Reshaping a nanobody against a DUF3846 protein

The target is a bacterial DUF3846 domain-containing protein, and the sequence used may be just one domain of it.

Target: MARLYEPSGRDSECTPHNGKKFTLAELQALVGGYIEMVRIPGDAGKRVFFVDEEGRLKKLPPNVRASHIAGQLLVGNAVLCSPKEVD

Starting nanobody: QVQLQESGGGLVQPGGSLRLSCAASGRISSDASYSWFRQAPGKEREFVAVAQFNVGNTFYADSVQGRFTVSRDDAKNTVYLQMNSLKPEDTAVYYCAIRQQTRYRTSKRYWGQGTQVTVSA

Predicted starting complex, target first:
């Protein structure tokens, strides 16, 4: 079950259009740019974050909640999902 | 191979407008990301704007937000940068660039040759 974390502190459920797997374009739309995958330490690969790969160039705001989960600084929108939910 | 050619630069007075064009040729996917950068003499190249038209993603540097707009002419494979309320600080060579992302891999950035914009009283 995938979730979108926003820098505001809001989170919401998100689902792929086909009900099974996100397309690259769907993930890009959710983060607002080209995506970068970020692994979560100690999660045994069960979940990953996707973020805007140019978030620093764009000076996007820190995402406190997503950063806490990931154990590292994430900026902008962050999508938490299983690798099995992506093409 | 992707090739880019900018045009539309010139001399304009402060407060004026220009529209830059970026004509792209070669194999370009519908999800390509188009960027504008600029470089003033003696300075590093800086980000201006980026657009990914297939999903409606756009983003502008703070210095140009509200004054510059990126758009596309689908029929001509051409991207535009509309520059309004121009300031002397906007004087630079403007470059367009393109990237593509497939299977979580982003291509190298392809650059145009640049077009000069000069904003002077």
């Amino acid at each position: 079950m995938a979730r979108l974390y926003e820098p505001s502190g809001r989170d919401s459920e998100c689902t792929p259009h086909n009900g099974k797997k996100f397309t690259l374009a769907e993930l890009q739309a959710l983060v607002g740019g080209y995506i970068e995958m970020v692994r979560i330490p100690g999660d045994a690969g069960k979940r990953v974050f996707f973020v805007d790969e140019e978030g620093r160039l764009k000076k996007l705001p820190p995402n406190v909640r997503a950063s806490h989960i990931a154990g590292q600084l994430l900026v902008g929108n962050a999508v938490l999902c299983s690798p099995k939910e992506v093409d | 191979q992707v090739q880019l050619q900018e045009s539309g630069g010139g001399l304009v007075q402060p407060g004026g407008s220009l529209r830059l064009s970026c004509a792209a040729s070669g194999r370009i996917s519908s999800d390509a990301s188009y960027s504008w950068f600029r470089q003033a003499p003696g300075k590093e190249r800086e980000f201006v704007a980026v657009a990914q038209f297939n999903v409606g993603n756009t983003f502008y540097a703070d210095s140009v937000q509200g004054r510059f707009t990126v758009s596309r002419d689908d029929a001509k494979n051409t991207v535009y940068l509309q520059m309004n309320s121009l300031k002397p600080e906007d004087t630079a060579v403007y470059y367009c660039a393109i990237r593509q992302q497939t299977r979580y891999r982003t291509s190298k950035r392809y650059w145009g040759q640049g077009t000069q914009v000069t904003v002077s009283a």

The target's site centres on Tyr34, in a loop with Gly32 and Gly33. Around it lie a helix bearing Leu24 and Gln28, the acidic pair Glu53 and Glu54, and a patch formed by Leu57, Lys58 and Leu60.

Every structure and outcome here is predicted by computer, not measured. Each variant makes swaps in the incumbent, the best binder so far. Numbering is sequential along each chain, and the binder's three binding loops are CDR1, CDR2 and CDR3.

Problem. Binder Phe59 in CDR2 rests on target Lys58 and Leu60, while Tyr104 in CDR3 covers target Leu24, Ile35, Phe50 and Val86. What does F59I+Y104L do?

Solution. Predicted binding is much weaker, with no reliable pose. Smaller aliphatic groups may not replace the broad rings, though either swap could be responsible.

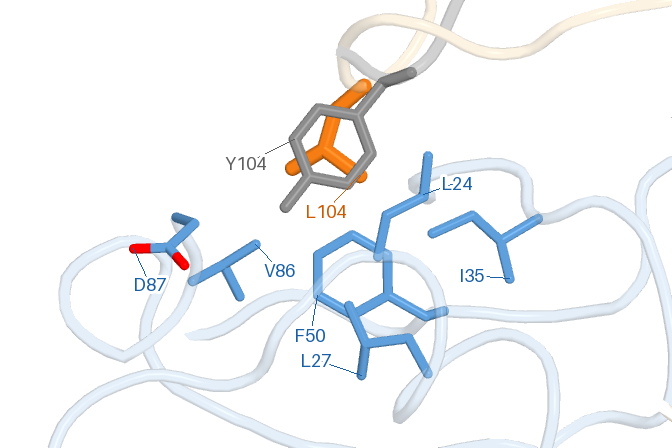
Y104L, with the old side chain gray, the new one orange, and target residues including Leu24, Ile35 and Phe50 blue. In every panel, a dashed line is a polar contact in that particular model; the text counts only contacts that most of the models share.

Problem. Can Y104I alone serve the same hydrophobic target patch?

Solution. The variant comes out far behind in the prediction and cannot be placed confidently. Hydrophobicity alone seems insufficient, so ring shape or reach may matter.

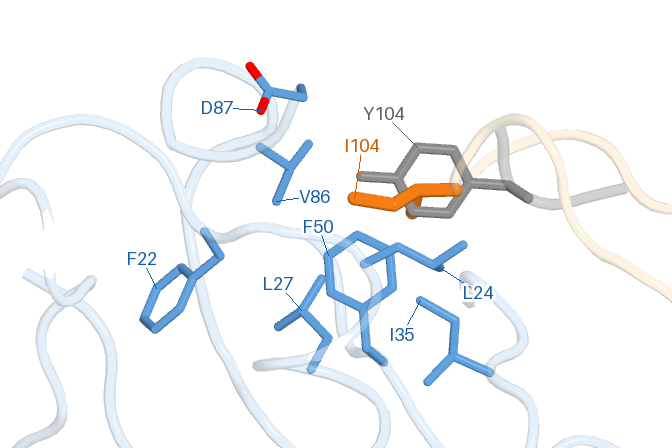
Y104I beside target Leu24, Ile35, Phe50 and Val86.

Problem. Binder Asn57 in CDR2 hydrogen-bonds to the target's Gln28 backbone and touches its Gly32. Arg103 in CDR3 grazes target Leu24. How does N57S+R103Y fare?

Solution. It is far less likely to bind, by the model. No dependable complex emerges. Serine may be too short for the backbone bond, but its effect is not isolated.

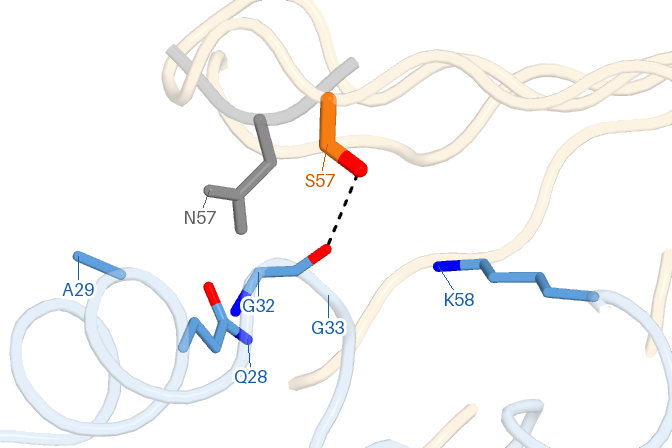
N57S near target Gln28 and Gly32.

Problem. Binder Gln101 in CDR3 lies against target Leu24 and Tyr34 and hydrogen-bonds with target Gln28, Tyr34 and Ile35. What if it changes along with Asn57, in N57L+Q101P?

Solution. The pair is expected to hurt badly, and the pose is uncertain. Neither new side chain can hydrogen-bond, and proline also constrains the backbone; either loss of fit could contribute.

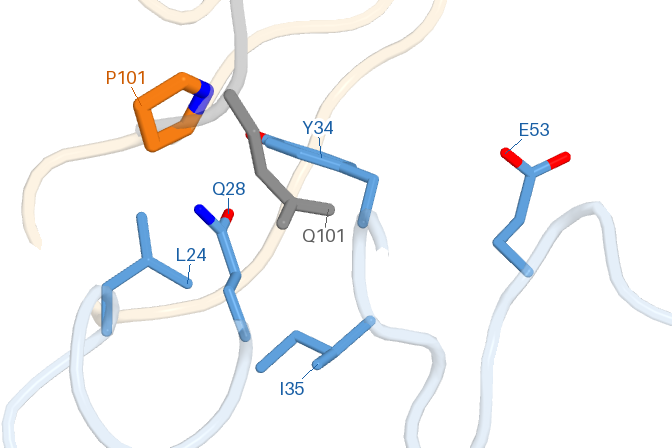
Q101P among target Leu24, Gln28, Tyr34 and Ile35.

Problem. Binder Asn54 in CDR2 only brushes target Ala25. What follows from N54H?

Solution. Predicted binding is stronger, and this variant becomes the incumbent. His54 hydrogen-bonds to target Gln28, while binder Gln52 gives up that partner and settles against target Gly33. Histidine's longer reach probably puts an underused position to work.

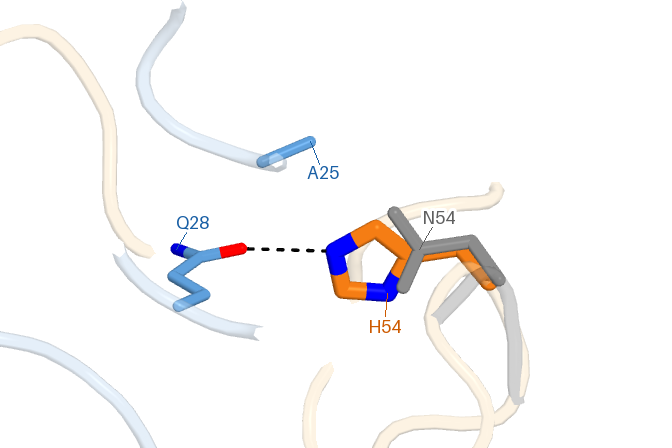
N54H with target Ala25 and Gln28.

Problem. Binder Val55 in CDR2 touches target Ala25 and Ala29. Thr106 in CDR3 meets target Tyr34 and hydrogen-bonds to target Glu53. What does V55I+T106V change?

Solution. The prediction is about level, so the incumbent stays. Ile55 adds contact with target Gln28, while Val106 keeps its packing but lacks the hydroxyl for the bond. A gain and a loss may cancel.

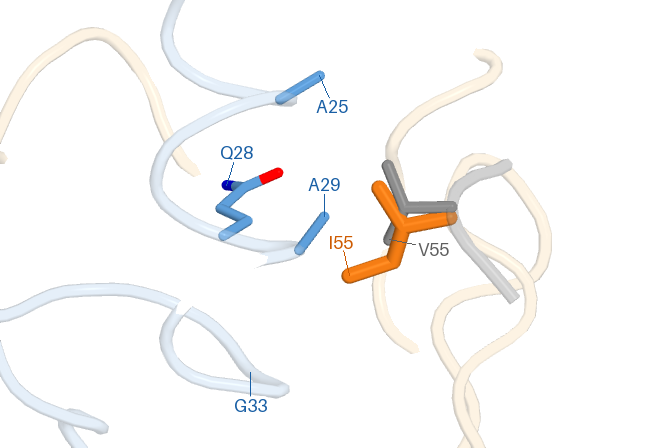
V55I beside target Ala25, Gln28 and Ala29.

Problem. Binder Gln52 in CDR2 sits against target Gly33 and Tyr34, and Gln100 in CDR3 skims that tyrosine. How does Q52Y+Q100E compare?

Solution. Predicted binding hardly changes, and neither swap is kept. Tyr52 retains both contacts and hydrogen-bonds to target Lys58. Losses elsewhere, including binder Gln101's backbone bond to target Tyr34, may offset this.

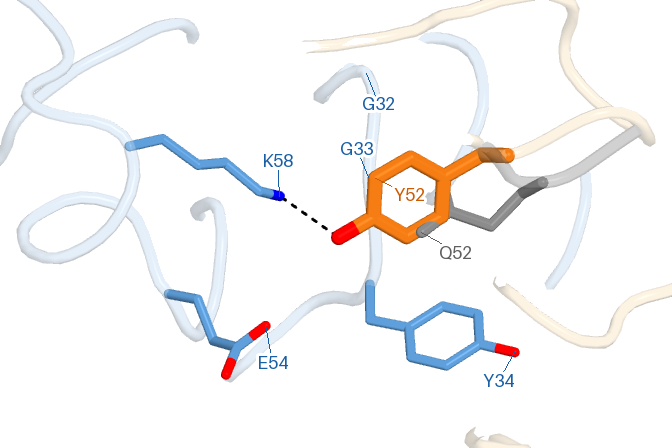
Q52Y with target Gly33, Tyr34 and Lys58.

Problem. Binder Ser33 in CDR1 holds target Tyr34 through packing and a backbone hydrogen bond. Arg109 in CDR3 forms a salt bridge with target Glu54. What about S33K+R109Y?

Solution. This is expected to be a much weaker binder, and its placement is unresolved. Tyrosine cannot replace the positive charge, and lysine may crowd the serine's site.

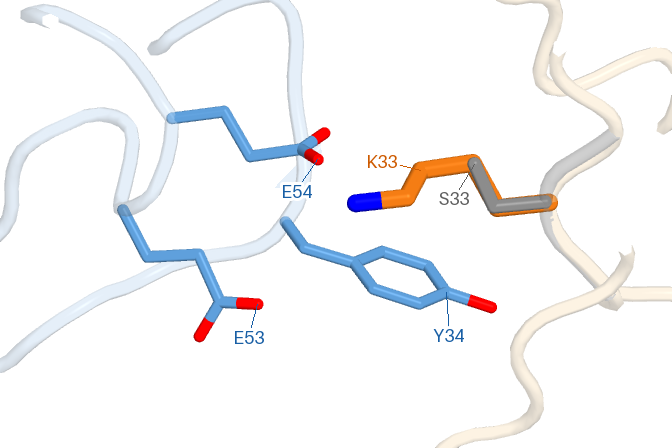
S33K laid onto the incumbent's pose, near target Tyr34, Glu53 and Glu54.

Problem. Binder Gln100 scarcely reaches target Tyr34. What does Q100E do alone?

Solution. It roughly ties in the prediction and is not carried forward. Glutamate stays just as peripheral, which probably explains why its charge is tolerated.

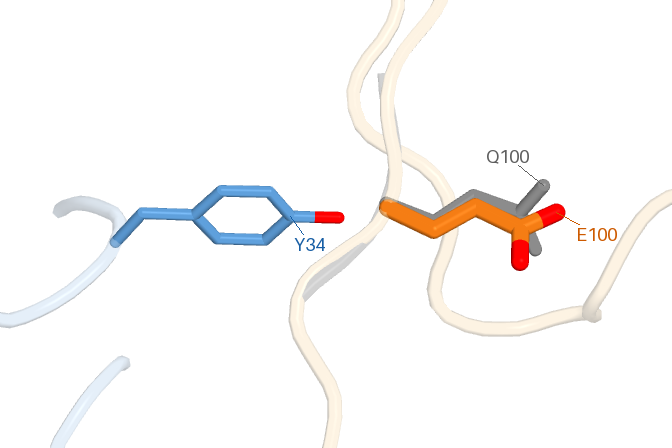
Q100E near target Tyr34.

Problem. Binder Asp31 in CDR1 makes a backbone hydrogen bond to target Tyr34. Does D31T matter?

Solution. It is expected to hurt greatly. The bond survives and binder Tyr104 gains target Met37, but binder Thr106 loses its hold on target Glu53. The branched threonine may act indirectly, by shifting the loops.

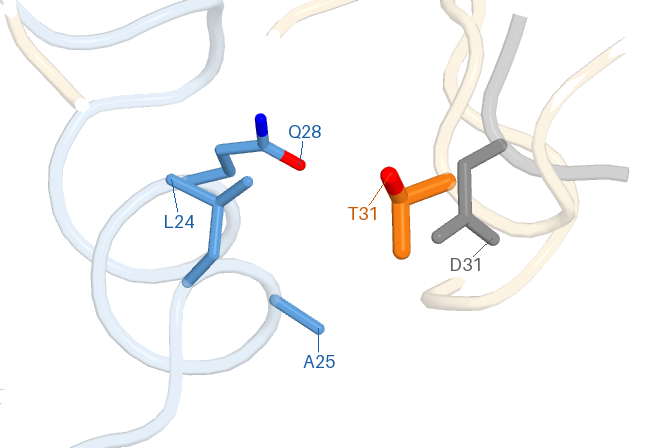
D31T with target Leu24, Ala25 and Gln28.

Problem. Binder Ser33 meets target Tyr34, and binder Phe59 meets target Lys58 and Leu60. Where does S33Q+F59I land?

Solution. It falls far behind in the prediction, without a trustworthy pose. Added bulk at 33 or the missing ring at 59 could explain it.

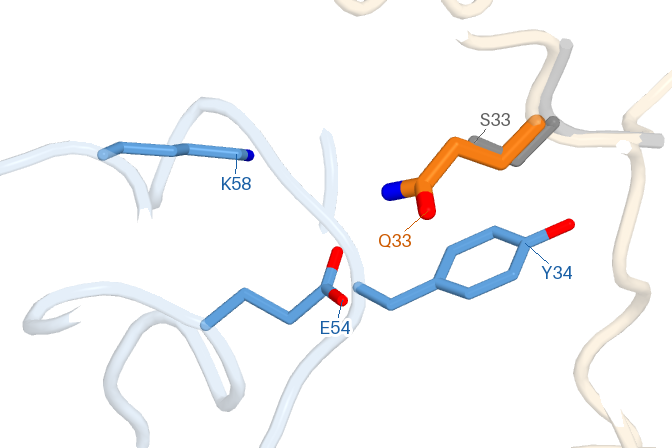
S33Q near target Tyr34, Glu54 and Lys58.

Problem. Binder Ala32 in CDR1 makes only glancing contact with target Tyr34. What comes of A32G?

Solution. Binding is much less likely, by the model, and no pose is convincing. So slight a contact does not explain this. Glycine may loosen the loop, which grips target Tyr34 on either side of this position.

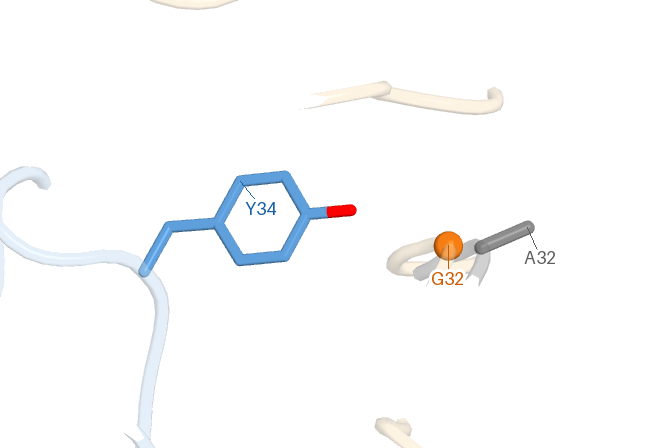
A32G beside target Tyr34.

Problem. Binder Arg103 grazes target Leu24, while binder Tyr104 covers target Leu24, Ile35 and Phe50. How does R103M+Y104H do?

Solution. Predicted binding is about the same, so the incumbent remains. His104 leaves the patch, but Met103 lies against target Leu24, Leu27 and Asp87. Methionine may compensate for its neighbour and for hydrogen bonds lost at binder Gln101 and Thr106.

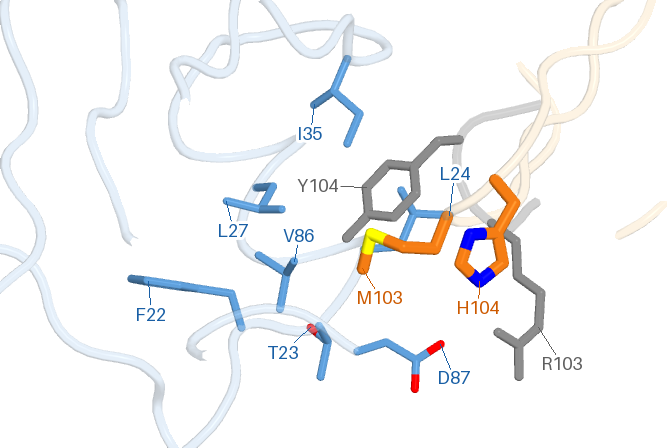
R103M+Y104H with target Leu24, Leu27, Ile35 and Asp87.

Problem. Binder Gln52 touches target Gly33 and Tyr34, and binder Val55 touches target Ala25 and Ala29. What happens with Q52Y+V55I?

Solution. The pair is expected to help, and both swaps join the incumbent. Tyr52 adds packing and a hydrogen bond to target Lys58, and Ile55 spans target Gln28, Ala29 and Gly32. Binder Asn57 moves its bond to the target's Gly32 backbone. Each swap appeared earlier in a level variant, so the two larger side chains may fit best together, though neither is tested alone.

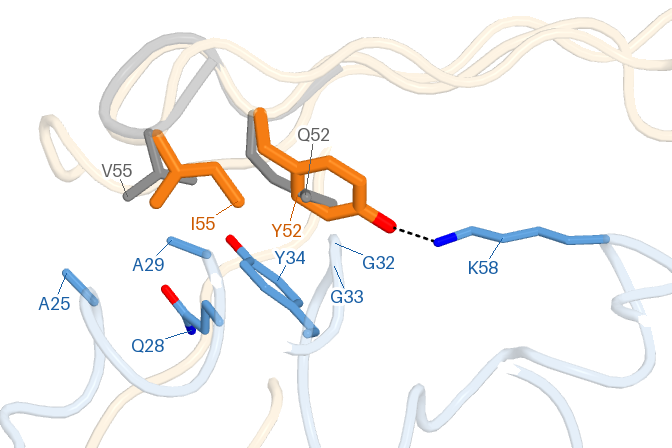
Q52Y+V55I among target Gln28, Ala29, Gly32, Tyr34 and Lys58.

Problem. Binder Ala32 still skims target Tyr34, and binder Phe59 rests on target Lys58 and Leu60. What is the effect of A32M+F59H?

Solution. The variant comes out ahead in the prediction and becomes the incumbent. His59 gives up target Leu60 but stays against target Lys58 and hydrogen-bonds to its backbone, while Met32 remains marginal. A polar ring plausibly suits this spot, but the credit cannot be divided between the swaps.

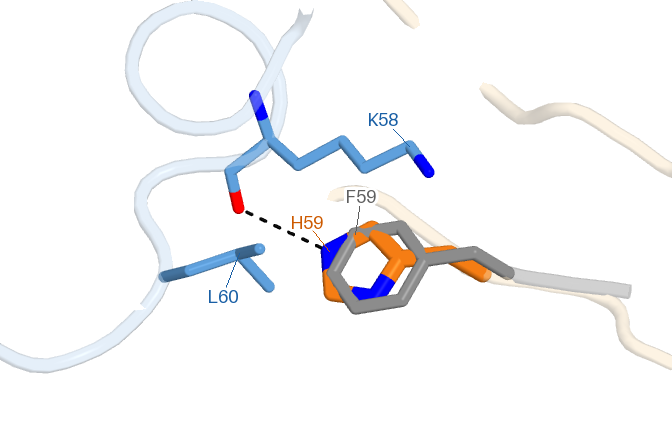
F59H beside target Lys58 and Leu60.

Problem. Binder Ser33 engages target Tyr34, and binder His59 engages target Lys58. What does S33R+H59Y bring?

Solution. Predicted binding is far weaker. Arg33 gains a salt bridge to target Glu54, and Tyr59 bonds to the target's Gly32 backbone instead of its Lys58. However, binder Phe37 loses target Leu57, and binder Thr106 loses target Tyr34 and its bond to target Glu53. The larger residues may make their contacts by displacing others.

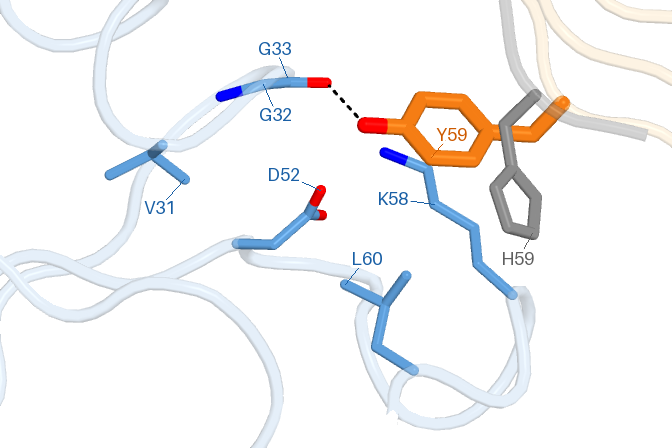
H59Y near target Gly32, Lys58 and Leu60.

The best design overall carries A32M+Q52Y+N54H+V55I+F59H and is expected to be a much stronger binder than the start.

Final nanobody: QVQLQESGGGLVQPGGSLRLSCAASGRISSDMSYSWFRQAPGKEREFVAVAYFHIGNTHYADSVQGRFTVSRDDAKNTVYLQMNSLKPEDTAVYYCAIRQQTRYRTSKRYWGQGTQVTVSA

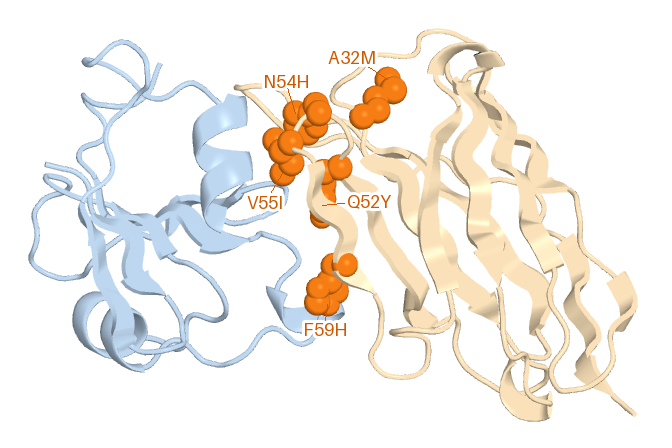
The final complex, with the target pale blue, the binder pale orange, and side chains that differ from the start as orange spheres.

The predictions favor a binder that surrounds target Tyr34 with Asp31, Ser33, Arg99, Gln101 and Thr106. Binder Arg99 and Arg109 supply positive charge for the target's acidic pair, and framework Phe37 and Phe47 cover target Leu57. In CDR2, the favored residues combine packing with hydrogen bonds: His54 for target Gln28, Tyr52 together with Ile55 around the target's glycines, and Asn57 for the backbone there. Binder His59, tested only alongside Met32, serves target Lys58.

The predictions argue against threonine at binder position 31, glycine at 32 and isoleucine at 104, although Tyr104 is not among the final design's main contacts. On the evidence of paired swaps only, they also discourage long side chains at 33, isoleucine at 59, and giving up the polar contacts at 57, 101 and 109.